A binder for this site on a DUF2642 domain-containing protein from Lacticaseibacillus faces a mixed chemical problem. A helix, neighboring strands and loops place nonpolar side chains among acidic, basic and neutral polar ones, and covering such a surface means displacing water from groups with very different needs. All structures and binding changes here were computed with a model, not measured.

Target sequence: MAQRPEEITNLLQDALHTQHEVAINTIDRHRLKGRVVDIEAATVKPYNERGVITVATGRGAKRIQAYAISQIKYN

Starting nanobody, numbered sequentially rather than by an antibody scheme: QVQLQESGGGLVQAGGSLRLSCAASGSTSGIFLMGWYRQAPGKEREFVATISRGGSTYYADSVKGRFTISRDNAKNTVYLQMNSLKPEDTAVYYCAVGALGPDNPPEIYTYWGQGTQVTVSS

Co-folded model of the target and the binder:
Amino acid sequence: MAQRPEEITNLLQDALHTQHEVAINTIDRHRLKGRVVDIEAATVKPYNERGVITVATGRGAKRIQAYAISQIKYN
Amino acid sequence: QVQLQESGGGLVQAGGSLRLSCAASGSTSGIFLMGWYRQAPGKEREFVATISRGGSTYYADSVKGRFTISRDNAKNTVYLQMNSLKPEDTAVYYCAVGALGPDNPPEIYTYWGQGTQVTVSS
Repeated sequence: MAQRPEEITNLLQDALHTQHEVAINTIDRHRLKGRVVDIEAATVKPYNERGVITVATGRGAKRIQAYAISQIKYN
Repeated sequence: QVQLQESGGGLVQAGGSLRLSCAASGSTSGIFLMGWYRQAPGKEREFVATISRGGSTYYADSVKGRFTISRDNAKNTVYLQMNSLKPEDTAVYYCAVGALGPDNPPEIYTYWGQGTQVTVSS
């Protein structure tokens, strides 16, 4: 079941700000576990902007395009 | 080692406004998240608002539309503009920051201020 984009966005924001650990699945079927430490919006362009998500994982910090996330859940 | 200093609390009538400030000093380069929490007497500390280094903001439902968080990255200072204050906003407001340590994998540290009292009278 695909998670709705709005739910993914809301959960990313909540996870960043509560610092709860998350599990993230990407559209190319990779999985990450960690804490969201930044959500970057493009500073100039309106509503077609892609966000970049930084996740601190056990293997270091990973930067992920927001559009690449198929599922996020609390771990 | 991050030190936090809050200011701007006080007594205000319902419907009024206050602006809180919190300046971070010390080892500030790893700060990725700055925010505000509050605690009323006899209650658990609750989330109010946070802002990331990238500018992403998040608010508790109870303050959305009334409170605005902002930050000045050059000054390592976070602000909370509180409008349309209600008696239930009465609490000690704490500044908090999340910071990444220098190691790989980085550890996450949380630093807290001493708090500033906000009292909203009816």

The nanobody began with CDR1 against the target's L16, H17, Q19 and V37. CDR2 hydrogen-bonded to the target's Q13, D14 and H17 in the helix and D38 in a strand, while CDR3 reached R35 and G58. Every replacement below was made in the binder, starting from the running best.

## Design 1: F32I

For the F32I variant, we expected weaker binding than the starting design's. In CDR1, F32 had rested against the target's Q19 and V37, but the variant could not be placed reliably. Isoleucine is also nonpolar, so the loss of a broad, flat ring may have been what mattered.

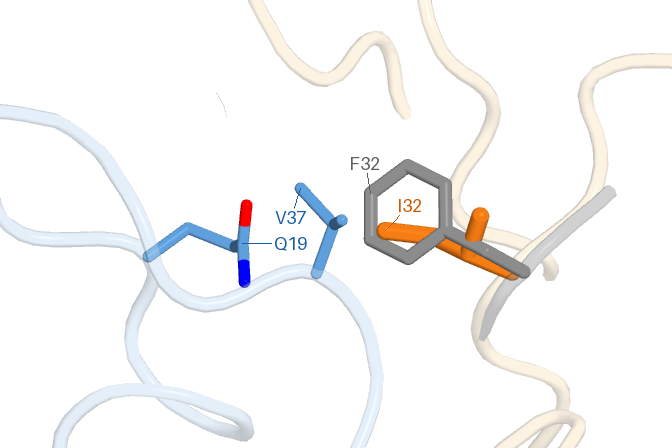
F32I near target Q19 and V37, with the old side chain gray, the new one orange and target residues blue. These views use one predicted model apiece and draw its polar contacts as dashes; a bond that most other predictions lack is treated as absent in the text.

## Design 2: S56W

The predicted effect of S56W on binding was about neutral. S56 in CDR2 had hydrogen-bonded to the target's Q13; tryptophan lay against Q13 and I39 and bonded to the I39 backbone. The new contacts perhaps just offset the old one, and serine stayed.

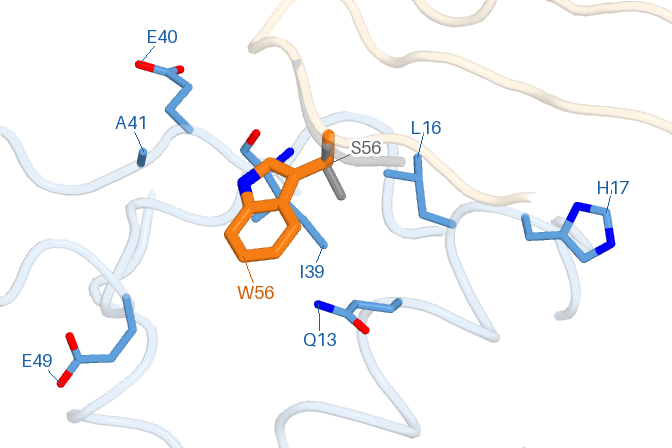
S56W with target Q13, H17 and I39.

## Design 3: G54L

With G54L, the binder was predicted to hold the target more strongly. This CDR2 glycine had made a backbone hydrogen bond to the target's D38, whereas leucine leaned on E40. Even glutamate offers a nonpolar stem to cover, which may have helped. This became the running best.

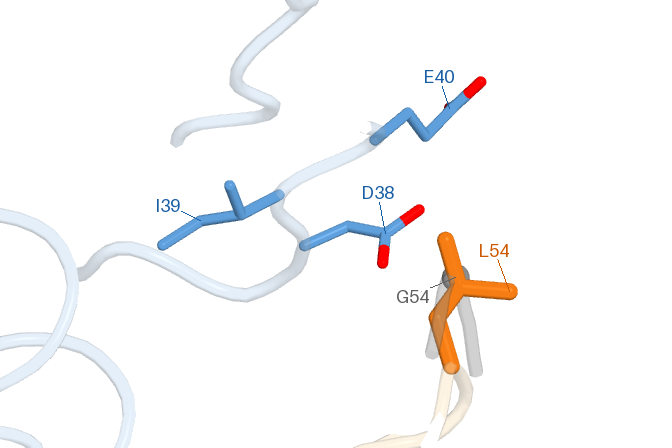
G54L with target D38, I39 and E40.

## Design 4: L100N

Engineered into the running best, L100N greatly loosened modelled binding. L100 in CDR3 had covered the target's V37, and the variant had no dependable placement. Asparagine is similar in size, but a valine side chain cannot satisfy its polar amide, a likely reason for the loss.

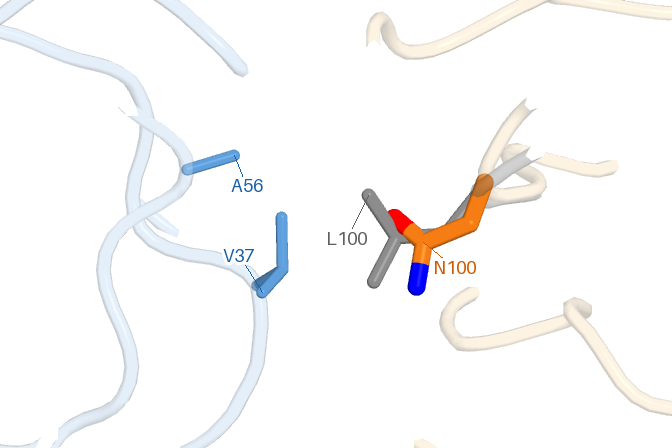
L100N laid onto the earlier pose, near target V37 and A56.

## Design 5: L54G and P106L

With L54G and P106L in place, predicted binding fell. L54 had touched the target's E40, and P106 in CDR3 its G60; the variant's position was uncertain. Undoing the earlier gain could have contributed, so this design did not reveal the proline's share.

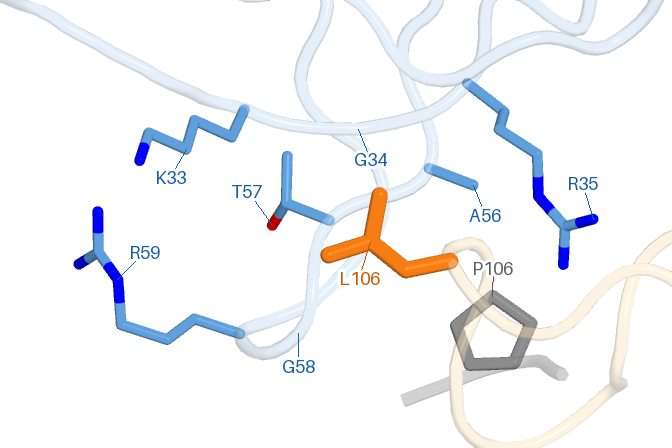
P106L laid onto the earlier pose, near target T57, G58 and R59.

## Design 6: I108D

The I108D variant was predicted to be far less able to bind. I108 in CDR3 had nestled against the target's R35, V37 and A56, and no trustworthy arrangement emerged with aspartate. Despite the nearby arginine, this spot seemed to need a nonpolar group, since burying a charge beside valine and alanine is costly.

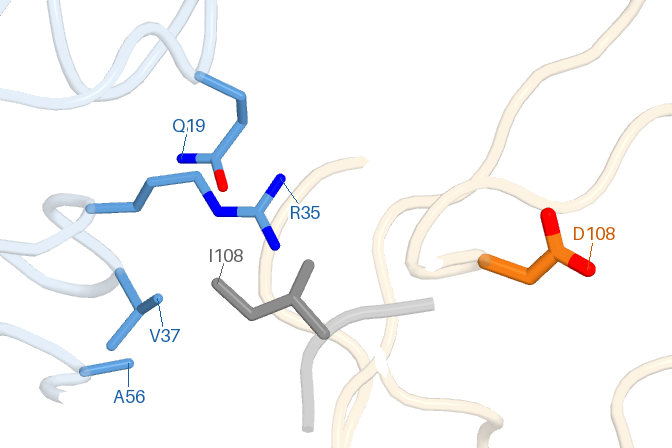
I108D laid onto the earlier pose, near target R35, V37 and A56.

## Design 7: F32Y

For F32Y, we expected weaker binding than the running best's. The ring that met the target's Q19 and V37 was retained, yet the model could not settle on a complex. The added hydroxyl may have lacked room or a partner. With F32I, this suggested that both shape and nonpolar character counted.

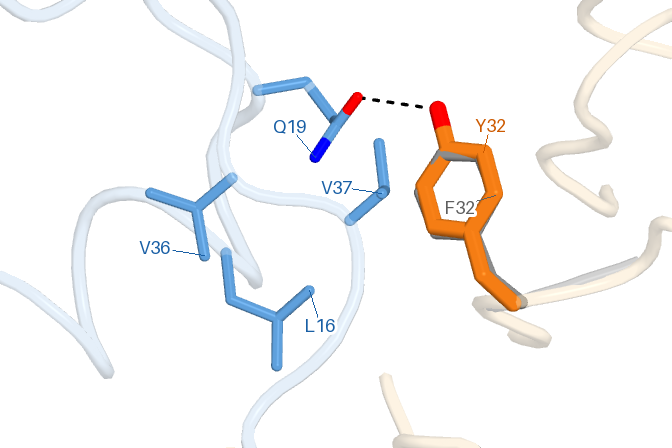
F32Y with target L16, Q19 and V37.

## Design 8: R53H

The computed effect of R53H on binding was negative. R53 in CDR2 had formed a salt bridge with the target's D38, while the variant's placement was doubtful. Shorter and mostly uncharged, histidine probably could not sustain that pairing.

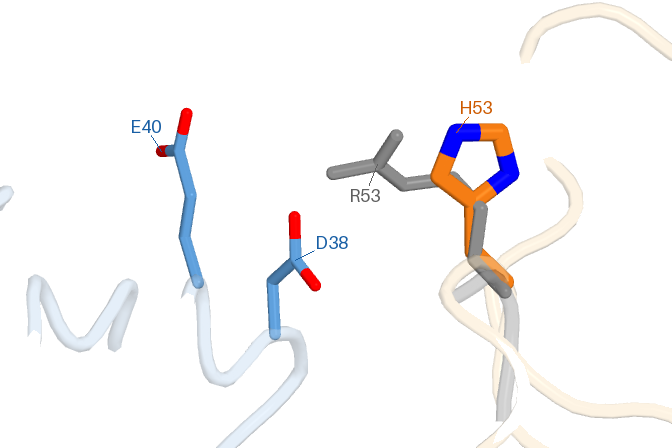
R53H with target D38 and E40.

## Design 9: S56E

Given S56E, the binder was predicted to hold the target much less strongly. In the running best, S56 hydrogen-bonded to the target's Q13 and H17; glutamate gave no reliable complex. Because tryptophan had fitted here, charge was a likelier culprit than size, particularly on a surface already carrying acidic residues.

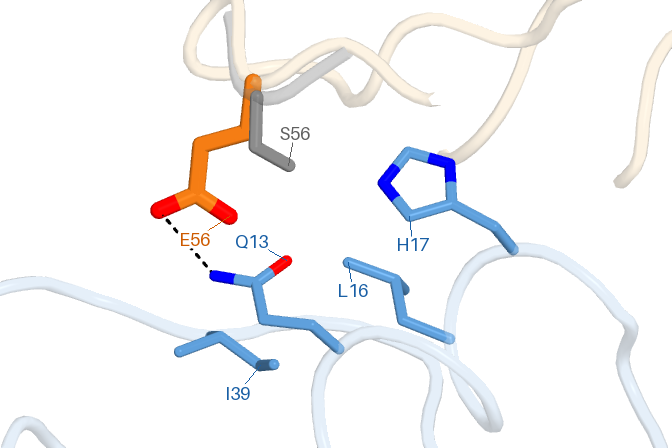
S56E with target Q13, H17 and I39.

## Design 10: T50H

Introducing T50H sharply loosened predicted binding. T50 in CDR2 had hydrogen-bonded to the target's H17, and the variant could not be positioned with confidence. Histidine can form hydrogen bonds too, but its larger ring may have crowded a spot suited to a short hydroxyl side chain.

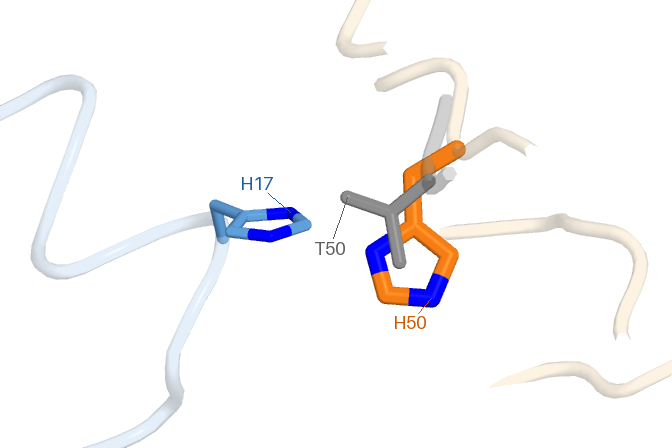
T50H with target H17.

## Design 11: L100S

With L100S in place, modelled binding fell. Leucine had lain against the target's V37, whereas serine kept no consistent contact. As with asparagine, the loss of nonpolar cover seemed responsible, though the penalty was milder.

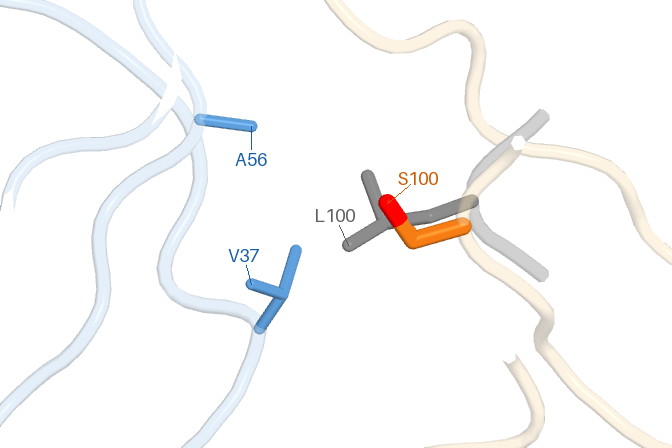
L100S with target V37 and A56.

## Design 12: S52T

S52T was predicted to leave the binder less able to bind. S52 in CDR2 only grazed the target's L16 and H17, while threonine pressed against both. More contact did not help, and the contacts alone did not explain why.

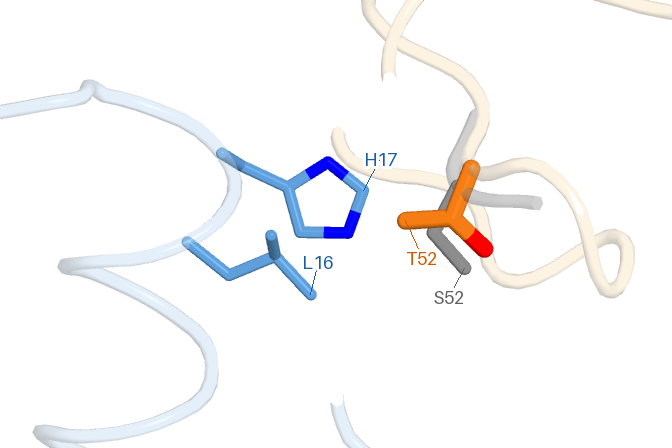
S52T with target L16 and H17.

## Design 13: L33T and I108D

For L33T with I108D, we expected far weaker binding than the running best's. L33 in CDR1 had rested on the target's H17, and I108 on R35, V37 and A56; the variant found no convincing placement. I108D had been very damaging alone, so the effect of L33T remained unknown.

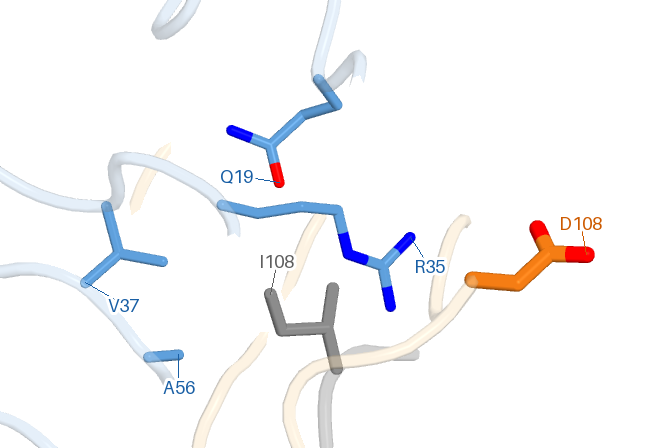
I108D laid onto the earlier pose, near target R35, V37 and A56.

## Design 14: G98R

The predicted effect of G98R on binding was positive. G98 in CDR3 had no lasting contact, but arginine reached the target's Q19. Elsewhere, the binder's F32 gained contact with target L16, its Y58 met target T18, and its R53 formed a salt bridge with target E40. The long side chain may have filled a gap and helped seat the other loops. This design became the running best.

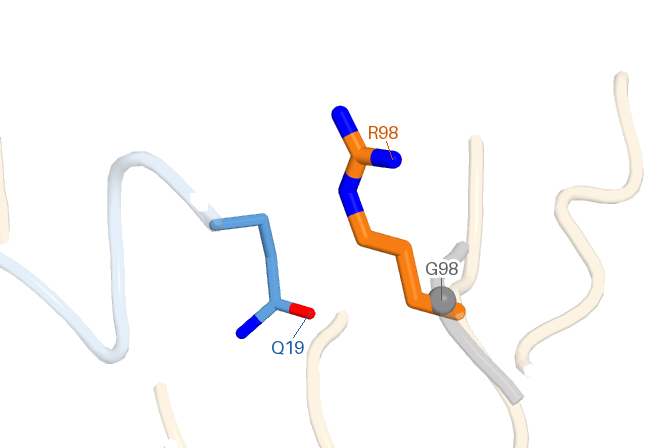
G98R with target Q19.

## Design 15: P106L

With P106L alone, the binder was predicted to hold the target far less strongly. Proline had sat against the target's G60, and the leucine variant could not be docked dependably. Proline restricts the backbone, so it may have held CDR3 in a shape that fitted the target's loop.

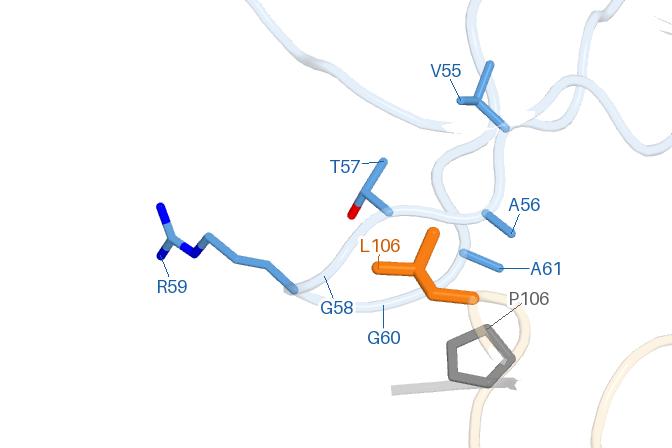
P106L laid onto the earlier pose, near target G58, R59 and G60.

## Design 16: L54S and Y58K

Engineered together into the running best, L54S and Y58K tightened predicted binding. L54 had leaned on the target's E40, whereas serine merely brushed I39, and the binder's R53 lost its salt bridge to E40. In CDR2, Y58 had hydrogen-bonded to the target's D14 and lain against D14, H17 and T18. Lysine kept the H17 and T18 contacts and formed a salt bridge with D14. That charge pairing was a plausible benefit, but neither replacement was tested alone. Both were carried forward.

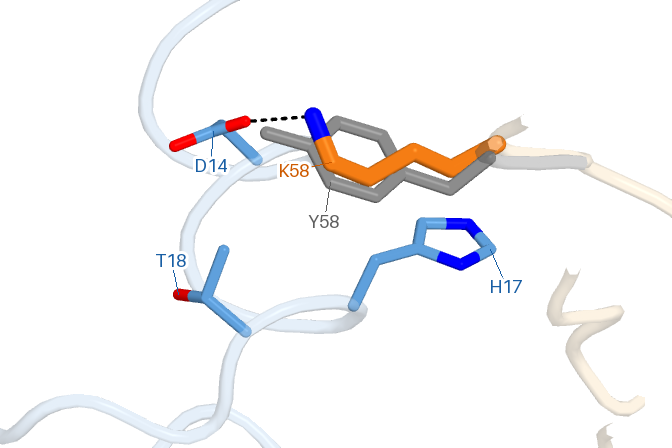
Y58K with target D14, H17 and T18.

## Design 17: F32V and L100W

With F32V and L100W in place, computed binding fell steeply. F32 had covered the target's L16, Q19 and V37, and L100 also met V37; the variant's placement was unreliable. Shrinking one side chain while enlarging the other may have spoiled the fit around V37, though their effects could not be separated.

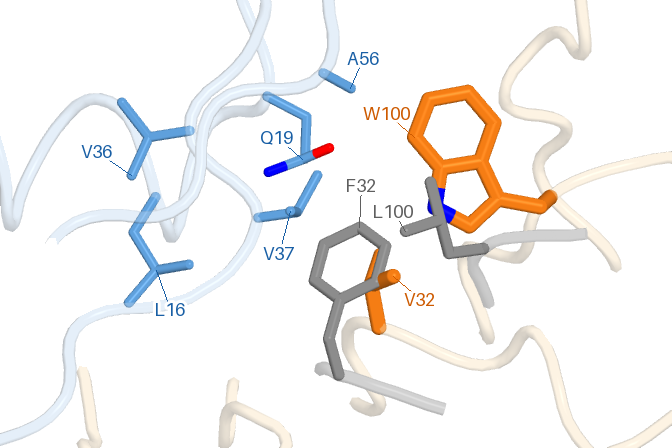
F32V and L100W with target L16, Q19, V37 and A56.

## Design 18: P106L

On the updated running best, P106L was predicted to leave the binder far less able to bind. Leucine met the target's T57 and G58 instead of G60, and the binder's S52 and S54 gained hydrogen bonds to target D38. However, the binder's F32, L100 and P105 lost their contacts with target L16, V37 and G58, respectively. The new bonds apparently did not compensate, again suggesting that proline organized the fit.

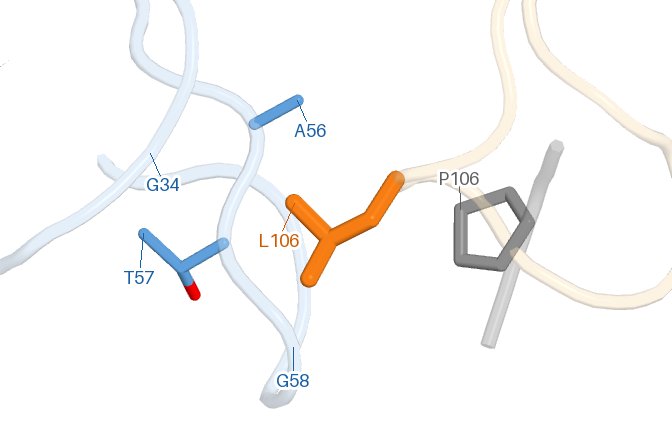
P106L near target A56, T57 and G58, with the old binder laid onto the new pose.

## What the predictions favored

Design 16 was the overall best, differing from the start by G54S, Y58K and G98R. Its predicted binding was far stronger than the starting nanobody's, with moderate confidence in the modelled interface.

Final sequence: QVQLQESGGGLVQAGGSLRLSCAASGSTSGIFLMGWYRQAPGKEREFVATISRSGSTKYADSVKGRFTISRDNAKNTVYLQMNSLKPEDTAVYYCAVRALGPDNPPEIYTYWGQGTQVTVSS

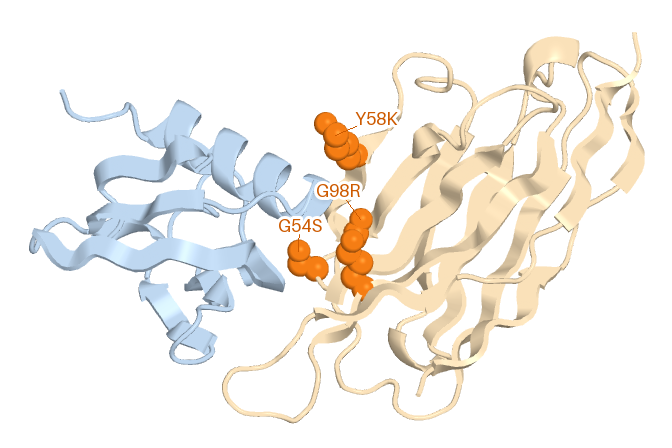
The final complex, with the target pale blue, the binder pale orange and side chains that differ from the start as orange spheres.

The predictions favored well-fitted nonpolar cover around the target's V37, supplied by the binder's F32, L100 and I108, with P106 against the target's loop. At the target's helix, they favored small hydroxyl side chains at binder positions 50 and 56 for hydrogen bonding, although 56 tolerated tryptophan, and L33 stayed against target H17. Long basic side chains suited binder position 98 beside target Q19 and position 53 near the acidic residues. The same may hold for position 58 opposite target D14, where lysine arrived together with S54.

The predictions argued against polar groups at binder position 100, acids at 56 or 108, extra bulk at 50 or 52, and departures from phenylalanine at 32 or proline at 106.